Scientist: The target is a YopX domain-containing protein from Pedobacter: MMKLTGKIILKPFATGSKSDHDAVYLETATGDYLLQQKEDNPFECSNLESFAGKNVTVEGELTDYLFIANGVTEVE

The starting design is an antibody Fv: VH: QVQLVQSGAEVKKPGASVKVSCKAFGYSFLADLIHWVRQAPGQGLEWVGWIYQVNGYTNYAQKFQGRVTMTRDTSISTAYMELSRLRSDDTAVYYCARDRLPKFALDIWGQGTMVTVSS VL: DIQMTQSPSSVSASVGDRVTIACRASESIGGDLNWYQQRPGKAPQLLIYAASNLESGVPSRFSGSGSGTDFTLTINSLQPEDFATYYCQQFDGRSWTFGGGTKLEIK

This is the structural model for those sequences.
Amino acid sequence: MMKLTGKIILKPFATGSKSDHDAVYLETATGDYLLQQKEDNPFECSNLESFAGKNVTVEGELTDYLFIANGVTEVE
Amino acid sequence: QVQLVQSGAEVKKPGASVKVSCKAFGYSFLADLIHWVRQAPGQGLEWVGWIYQVNGYTNYAQKFQGRVTMTRDTSISTAYMELSRLRSDDTAVYYCARDRLPKFALDIWGQGTMVTVSS
Amino acid sequence: DIQMTQSPSSVSASVGDRVTIACRASESIGGDLNWYQQRPGKAPQLLIYAASNLESGVPSRFSGSGSGTDFTLTINSLQPEDFATYYCQQFDGRSWTFGGGTKLEIK
Repeated sequence: MMKLTGKIILKPFATGSKSDHDAVYLETATGDYLLQQKEDNPFECSNLESFAGKNVTVEGELTDYLFIANGVTEVE
Repeated sequence: QVQLVQSGAEVKKPGASVKVSCKAFGYSFLADLIHWVRQAPGQGLEWVGWIYQVNGYTNYAQKFQGRVTMTRDTSISTAYMELSRLRSDDTAVYYCARDRLPKFALDIWGQGTMVTVSS
Repeated sequence: DIQMTQSPSSVSASVGDRVTIACRASESIGGDLNWYQQRPGKAPQLLIYAASNLESGVPSRFSGSGSGTDFTLTINSLQPEDFATYYCQQFDGRSWTFGGGTKLEIK
């Protein structure tokens, strides 16, 4: 289990397709990680979108590009 | 050495079921989708469906709805495809392939599993 | 489901030729199209993703172009190892569809 802190931002995803939506990322000093919750469908917008623009601490599992969040806590 | 290794060839009678396995090596299995794609002898590629390793969500081609079940066991980095009520036109090589979310492309393929359905 | 139409179904060409393979989607798919190569008796391999991005390790003589409904794969200066079948493939988030394939034969 790992914790990261950063800003939640939205980026366009699958632009121009039927899966076109905003994807949720955690913006950190070392890069942006795609955020998914365990219950998220990978082709639909995460309900973490509600945190857009906010600084958060996420808790979960990091792969090389994807953070699988078990918990999200707003900071600041 | 990222690779997907599939279970061996199967010979089945019409009406039976087959379950093919796909074990991942050299990368984080949890982060990806596994797709199943089949190819009948002398024919093109046909998408069967995908399974998301994080939560087990699936999406199947309409043609296979009701006959295919995809599962995974993340503790052994293995995905499974089970096809039921087999018929002769299900004879094909069945491939598993990795889809990494940022790419949306099948960048690593298993070696294929021949499934032969004959009376 | 979106239908993918590849043309030609087969093509004969000589080493050194320029070959163009076309793929058409039944409705707009933006740039969500991939190309695969399958050599005889082998699993397919990714060549190009997102219409025009060359996969790592793929020779620069391969290129892809197009958006919307019309896409092309181009092989500049055909080599003997390029003798294979080529498939386009799209996704729309719910389903993934392959074209019927184009078999490239050497004269």

How does it sit?

Colleague: All structures and binding outcomes here are computed, not measured. Numbering is sequential along each chain; binder residues are marked VH or VL, and the rest are the target's.

VH Leu33, Trp50 and Leu101 gather around the target's hydrophobic Pro42–Phe43 loop. VH Arg100 forms a salt bridge with Asp64 and rests against Tyr65, while VL reaches the polar loop from target Ser17 to Ser19.

Scientist: Does histidine in place of VH Asn55 weaken binding?

Colleague: Yes, it is predicted to. Asparagine hydrogen-bonds to the backbone of Lys38 and Asp40. The bulkier ring may not fit there, though the mutant has no reliable pose to inspect.

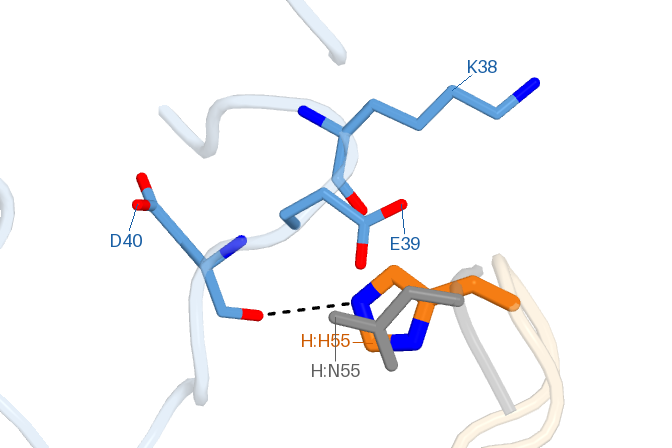
Histidine (orange) in place of VH Asn55 (gray), with target Lys38, Glu39 and Asp40 (blue). These views use one predicted model apiece and draw its polar contacts as dashes; the text follows the consensus of the predictions, so the two can differ.

Scientist: Is glutamate in place of VH Val54 likely to hurt the interaction?

Colleague: Yes, the prediction is worse. Valine lies against Lys38 and Ile68, and the mutant cannot be placed confidently. A charge beside hydrophobic Ile68 may cost more than the lysine repays.

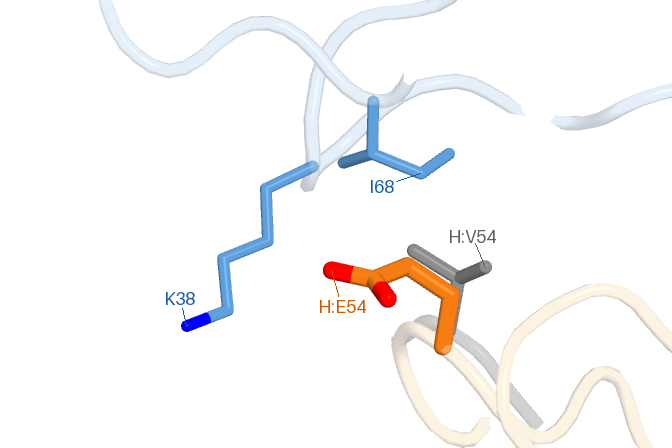
Glutamate in place of VH Val54, with target Lys38 and Ile68.

Scientist: With tyrosine in place of VH Trp50 and aspartate in place of VH Tyr52, is binding stronger?

Colleague: No, predicted weaker. Both original rings touch Pro42; the tryptophan also meets Phe43, and the tyrosine hydrogen-bonds to Gln36. Losing aromatic surface may matter, but the pose is uncertain and neither mutation is isolated here.

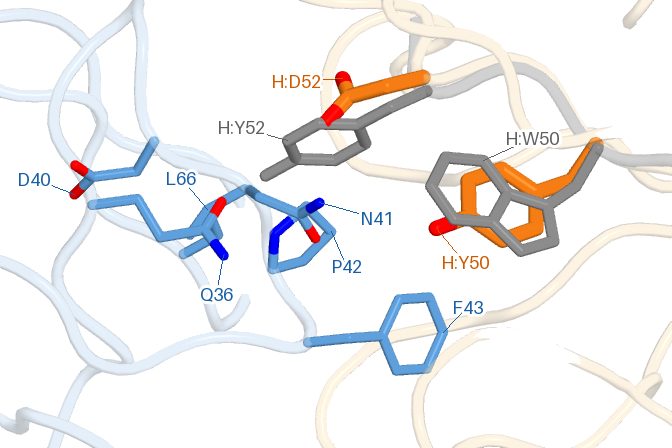
Tyrosine and aspartate in place of VH Trp50 and Tyr52, with target Gln36, Pro42 and Phe43.

Scientist: With histidine in place of VH Tyr57, would binding suffer?

Colleague: No, it is expected to hold steady. Tyrosine bonds to the Glu39 backbone and touches Glu39 and Asn41. Histidine keeps no lasting contact, so these seem dispensable.

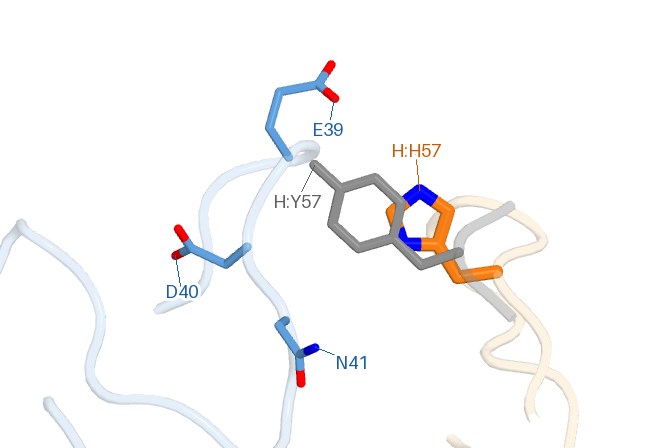
Histidine in place of VH Tyr57, with target Glu39 and Asn41.

Scientist: Does phenylalanine in place of VH Tyr57 make a weaker binder?

Colleague: Not weaker, just equivalent in the predictions. The ring lies along Glu39, Asp40 and Asn41 without the hydrogen bond, suggesting the hydroxyl adds little. The starting design remains the parent.

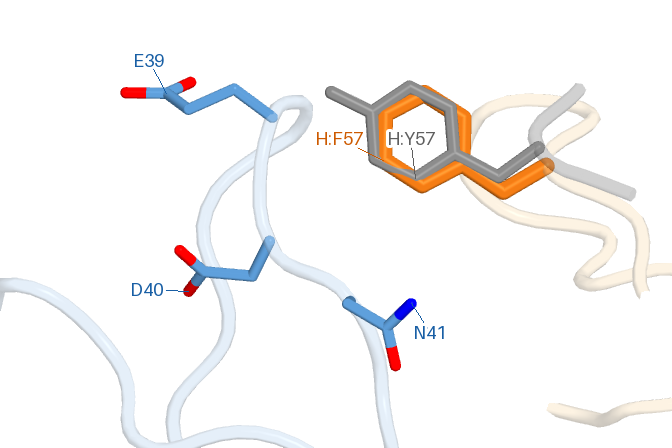
Phenylalanine in place of VH Tyr57, with target Glu39, Asp40 and Asn41.

Scientist: Would glutamate in place of VH Lys103, plus isoleucine in place of VH Phe104, hurt?

Colleague: No, predicted binding improves greatly, making this the parent. Neither residue at VH 103 has a steady contact. Isoleucine keeps Phe13 but leaves Phe43, which VH Leu101 picks up. Repacking or the charge reversal could be responsible.

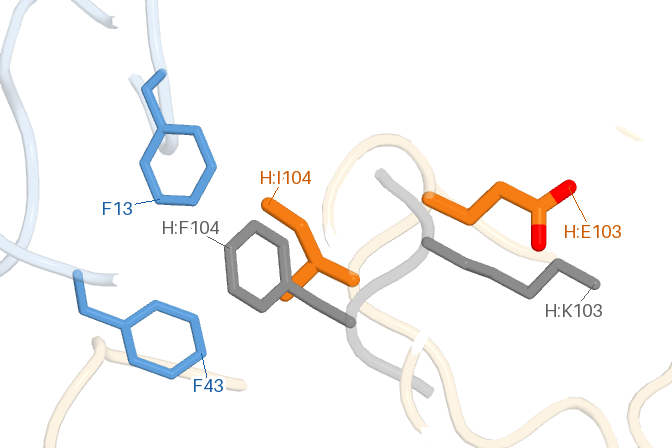
Glutamate and isoleucine in place of VH Lys103 and Phe104, with target Phe13 and Phe43.

Scientist: Is the mutant with asparagine in place of VL Asp32 stronger than this parent?

Colleague: Yes, predicted stronger, and it carries forward. Contact with Ala14 gives way to a hydrogen bond with the Thr15 backbone, and VL Asp92 pairs backbones with Lys18. Unlike a carboxylate, the amide can donate hydrogen bonds, which probably suits this loop.

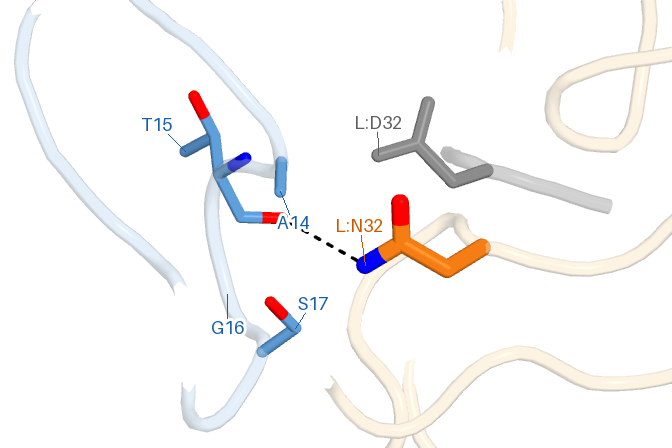
Asparagine in place of VL Asp32, with target Ala14 and Thr15.

Scientist: Would binding suffer with aspartate in place of VL Asn32 and asparagine in place of VL Phe91?

Colleague: Yes, modelled binding suffers. Aspartate trades the Thr15 bond for one with Ser17, and VL 91 loses Ala14 and Phe43. Undoing the previous gain may be explanation enough.

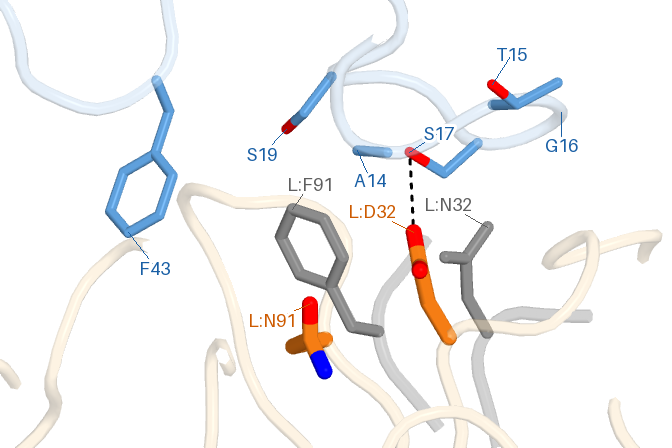
Aspartate and asparagine in place of VL Asn32 and Phe91, with target Ala14, Thr15, Ser17 and Phe43.

Scientist: Do asparagine in place of VH Asp32 and aspartate in place of VL Gly93 weaken it?

Colleague: Yes, predicted binding is far weaker. VH 32 still bonds to Tyr65, while VL 93 swaps its backbone bond to Ser19 for contact with Lys18. VH Arg100 loses Asp64 and Tyr65, and VH Trp50 loses Pro42, plausibly the costlier changes.

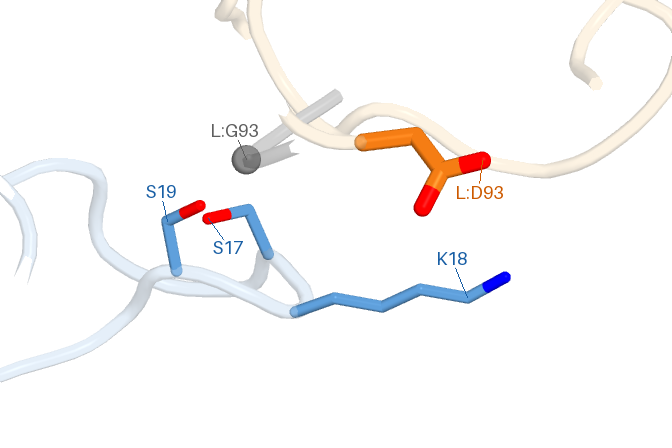
Aspartate in place of VL Gly93, with target Lys18 and Ser19.

Scientist: Is tyrosine in place of VH Trp50, alone, likely to hurt?

Colleague: Yes, that is the prediction. Tryptophan spans Pro42 and Phe43, whereas tyrosine reaches only Phe43. The larger ring system seems to cover this patch better.

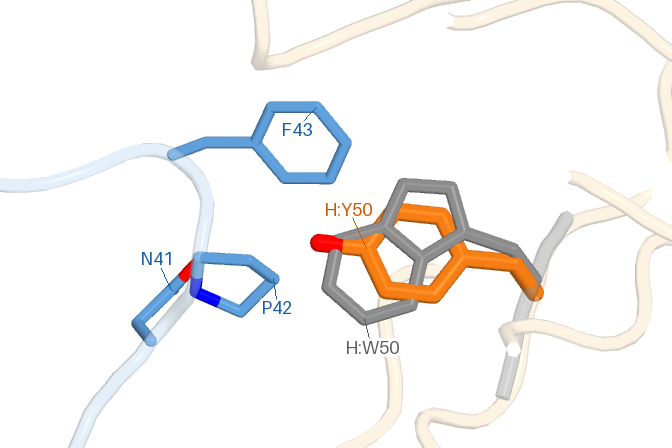
Tyrosine in place of VH Trp50, with target Pro42 and Phe43.

Scientist: Does glutamine in place of VH Asp99 give a stronger binder?

Colleague: Yes, computed to be stronger, and it becomes the parent. Both residues only graze Phe43. VH Leu30 gains Thr63 and VH Leu101 gains Tyr65, while VH Leu101 and Ile104 leave Phe43. The benefit looks indirect, perhaps from removing a charge near hydrophobic surface.

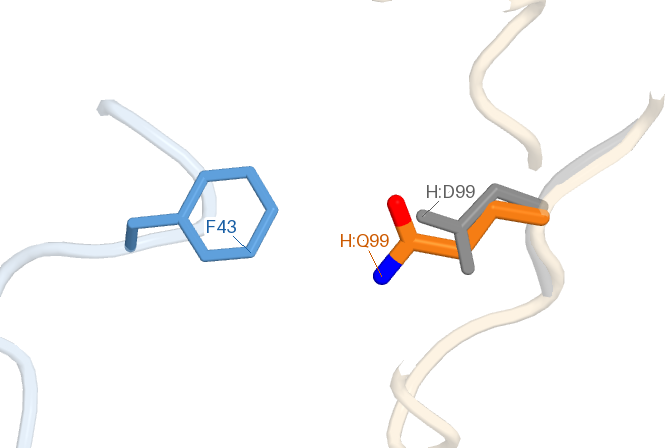
Glutamine in place of VH Asp99, with target Phe43.

Scientist: With proline in place of VL Ser95, would binding suffer?

Colleague: Yes, severely, by prediction. Neither residue holds a target contact, yet VH Asp32 loses its bond to Tyr65 and VH Tyr57 loses Glu39. Proline may distort its loop and shift the binder.

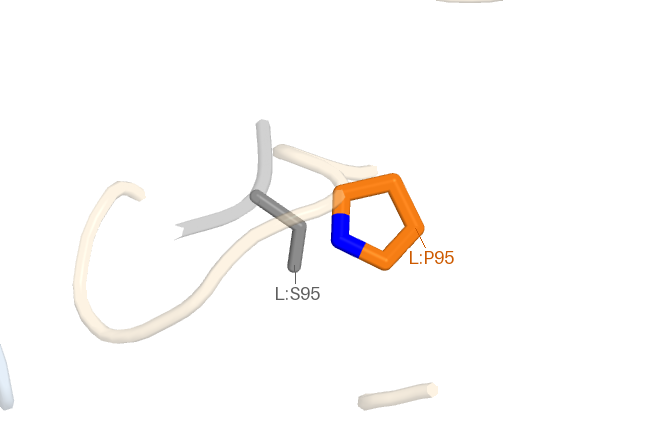
Proline in place of VL Ser95, with no target residue close enough to show.

Scientist: Does proline in place of VH Ala31 make it weaker?

Colleague: Predicted stronger, in fact, so this becomes the parent. Proline keeps alanine's packing and backbone bond with Tyr65 and adds Thr63 and Leu66, while VH Ser28 gains a bond to Thr63. The ring probably fills space and steadies the loop.

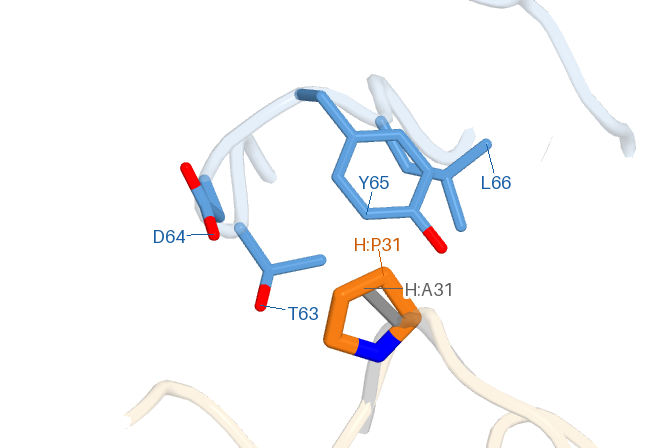
Proline in place of VH Ala31, with target Thr63, Tyr65 and Leu66.

Scientist: Is glycine in place of VL Asn32 likely to hurt?

Colleague: Yes, predicted binding drops. A backbone bond with Gly16 replaces the Thr15 bond, and VL Asp92 loses its pairing with Lys18. The amide apparently anchors this loop better.

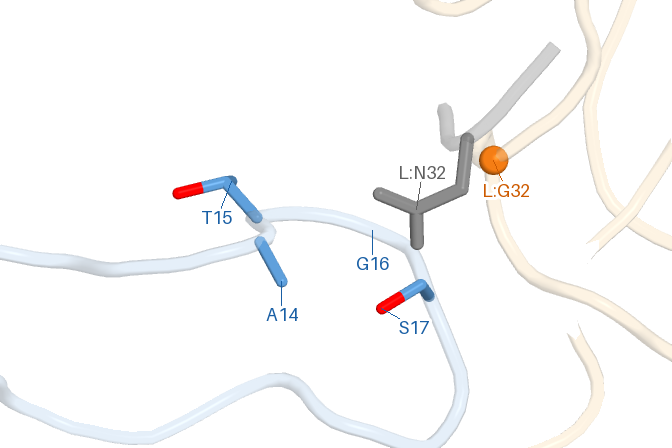
Glycine in place of VL Asn32, with target Thr15 and Gly16.

Scientist: Does aspartate in place of VL Gly93, alone, beat the parent?

Colleague: No, they are modelled as equivalent. The bonds to Ser19 and Thr15 go, perhaps offset as the aspartate touches Lys18 and VL Glu27 forms a salt bridge with it. The earlier double mutant's large loss may therefore reflect its VH mutation or the combination, though the parent differs.

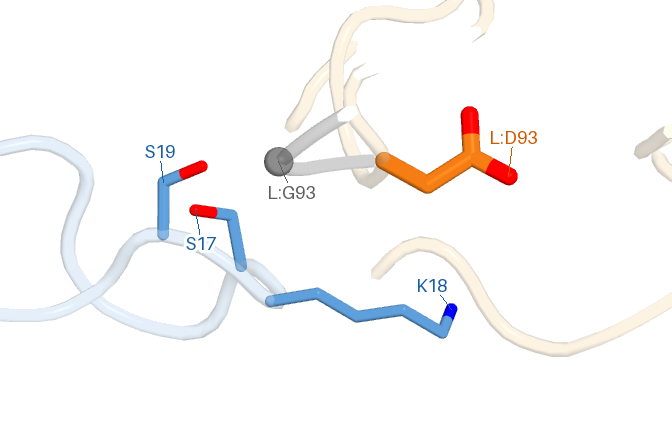
Aspartate in place of VL Gly93, with target Ser17, Lys18 and Ser19.

Scientist: Would binding suffer with threonine in place of VL Phe91?

Colleague: No, it is expected to hold steady, and the parent stays. Packing against Ser19 and Phe43 disappears, but new salt bridges, VL Glu27 with Lys18 and VL Arg94 with Glu44, may compensate.

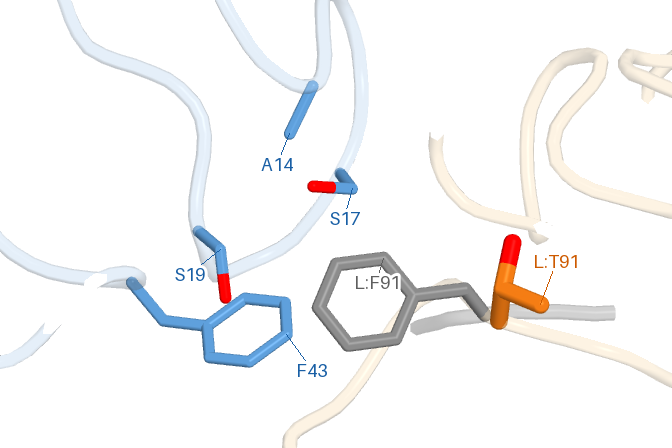
Threonine in place of VL Phe91, with target Ser19 and Phe43.

Scientist: Which design is best overall?

Colleague: The current parent, predicted to bind far better than the start, with a confidently modelled interface: VH: QVQLVQSGAEVKKPGASVKVSCKAFGYSFLPDLIHWVRQAPGQGLEWVGWIYQVNGYTNYAQKFQGRVTMTRDTSISTAYMELSRLRSDDTAVYYCARQRLPEIALDIWGQGTMVTVSS VL: DIQMTQSPSSVSASVGDRVTIACRASESIGGNLNWYQQRPGKAPQLLIYAASNLESGVPSRFSGSGSGTDFTLTINSLQPEDFATYYCQQFDGRSWTFGGGTKLEIK

It carries VH Pro31, Gln99, Glu103 and Ile104, plus VL Asn32.

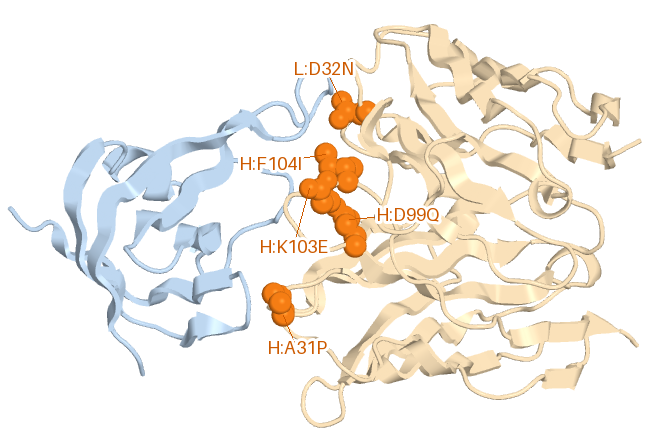
The final complex, target pale blue and binder pale orange, with side chains changed from the start as orange spheres.

Scientist: What does this target want from a binder?

Colleague: The predictions favor hydrophobic cover for Phe13, Pro42 and Phe43, from a broad aromatic at VH 50 and aliphatic side chains at VH 33, 101 and 104, the last tested only alongside VH Glu103. Around Thr63 to Leu66 they favor VH Pro31, with the VH Asp32 hydrogen bond and VH Arg100 salt bridge intact. Exposed target backbone suits asparagine at VH 55 and VL 32, and VH 99 does better with glutamine than aspartate.

VH 57 and VL 91 tolerate some change. The predictions argue against shrinking VH Trp50, or placing glutamate at VH 54, histidine at VH 55, glycine or aspartate at VL 32, or proline at VL 95.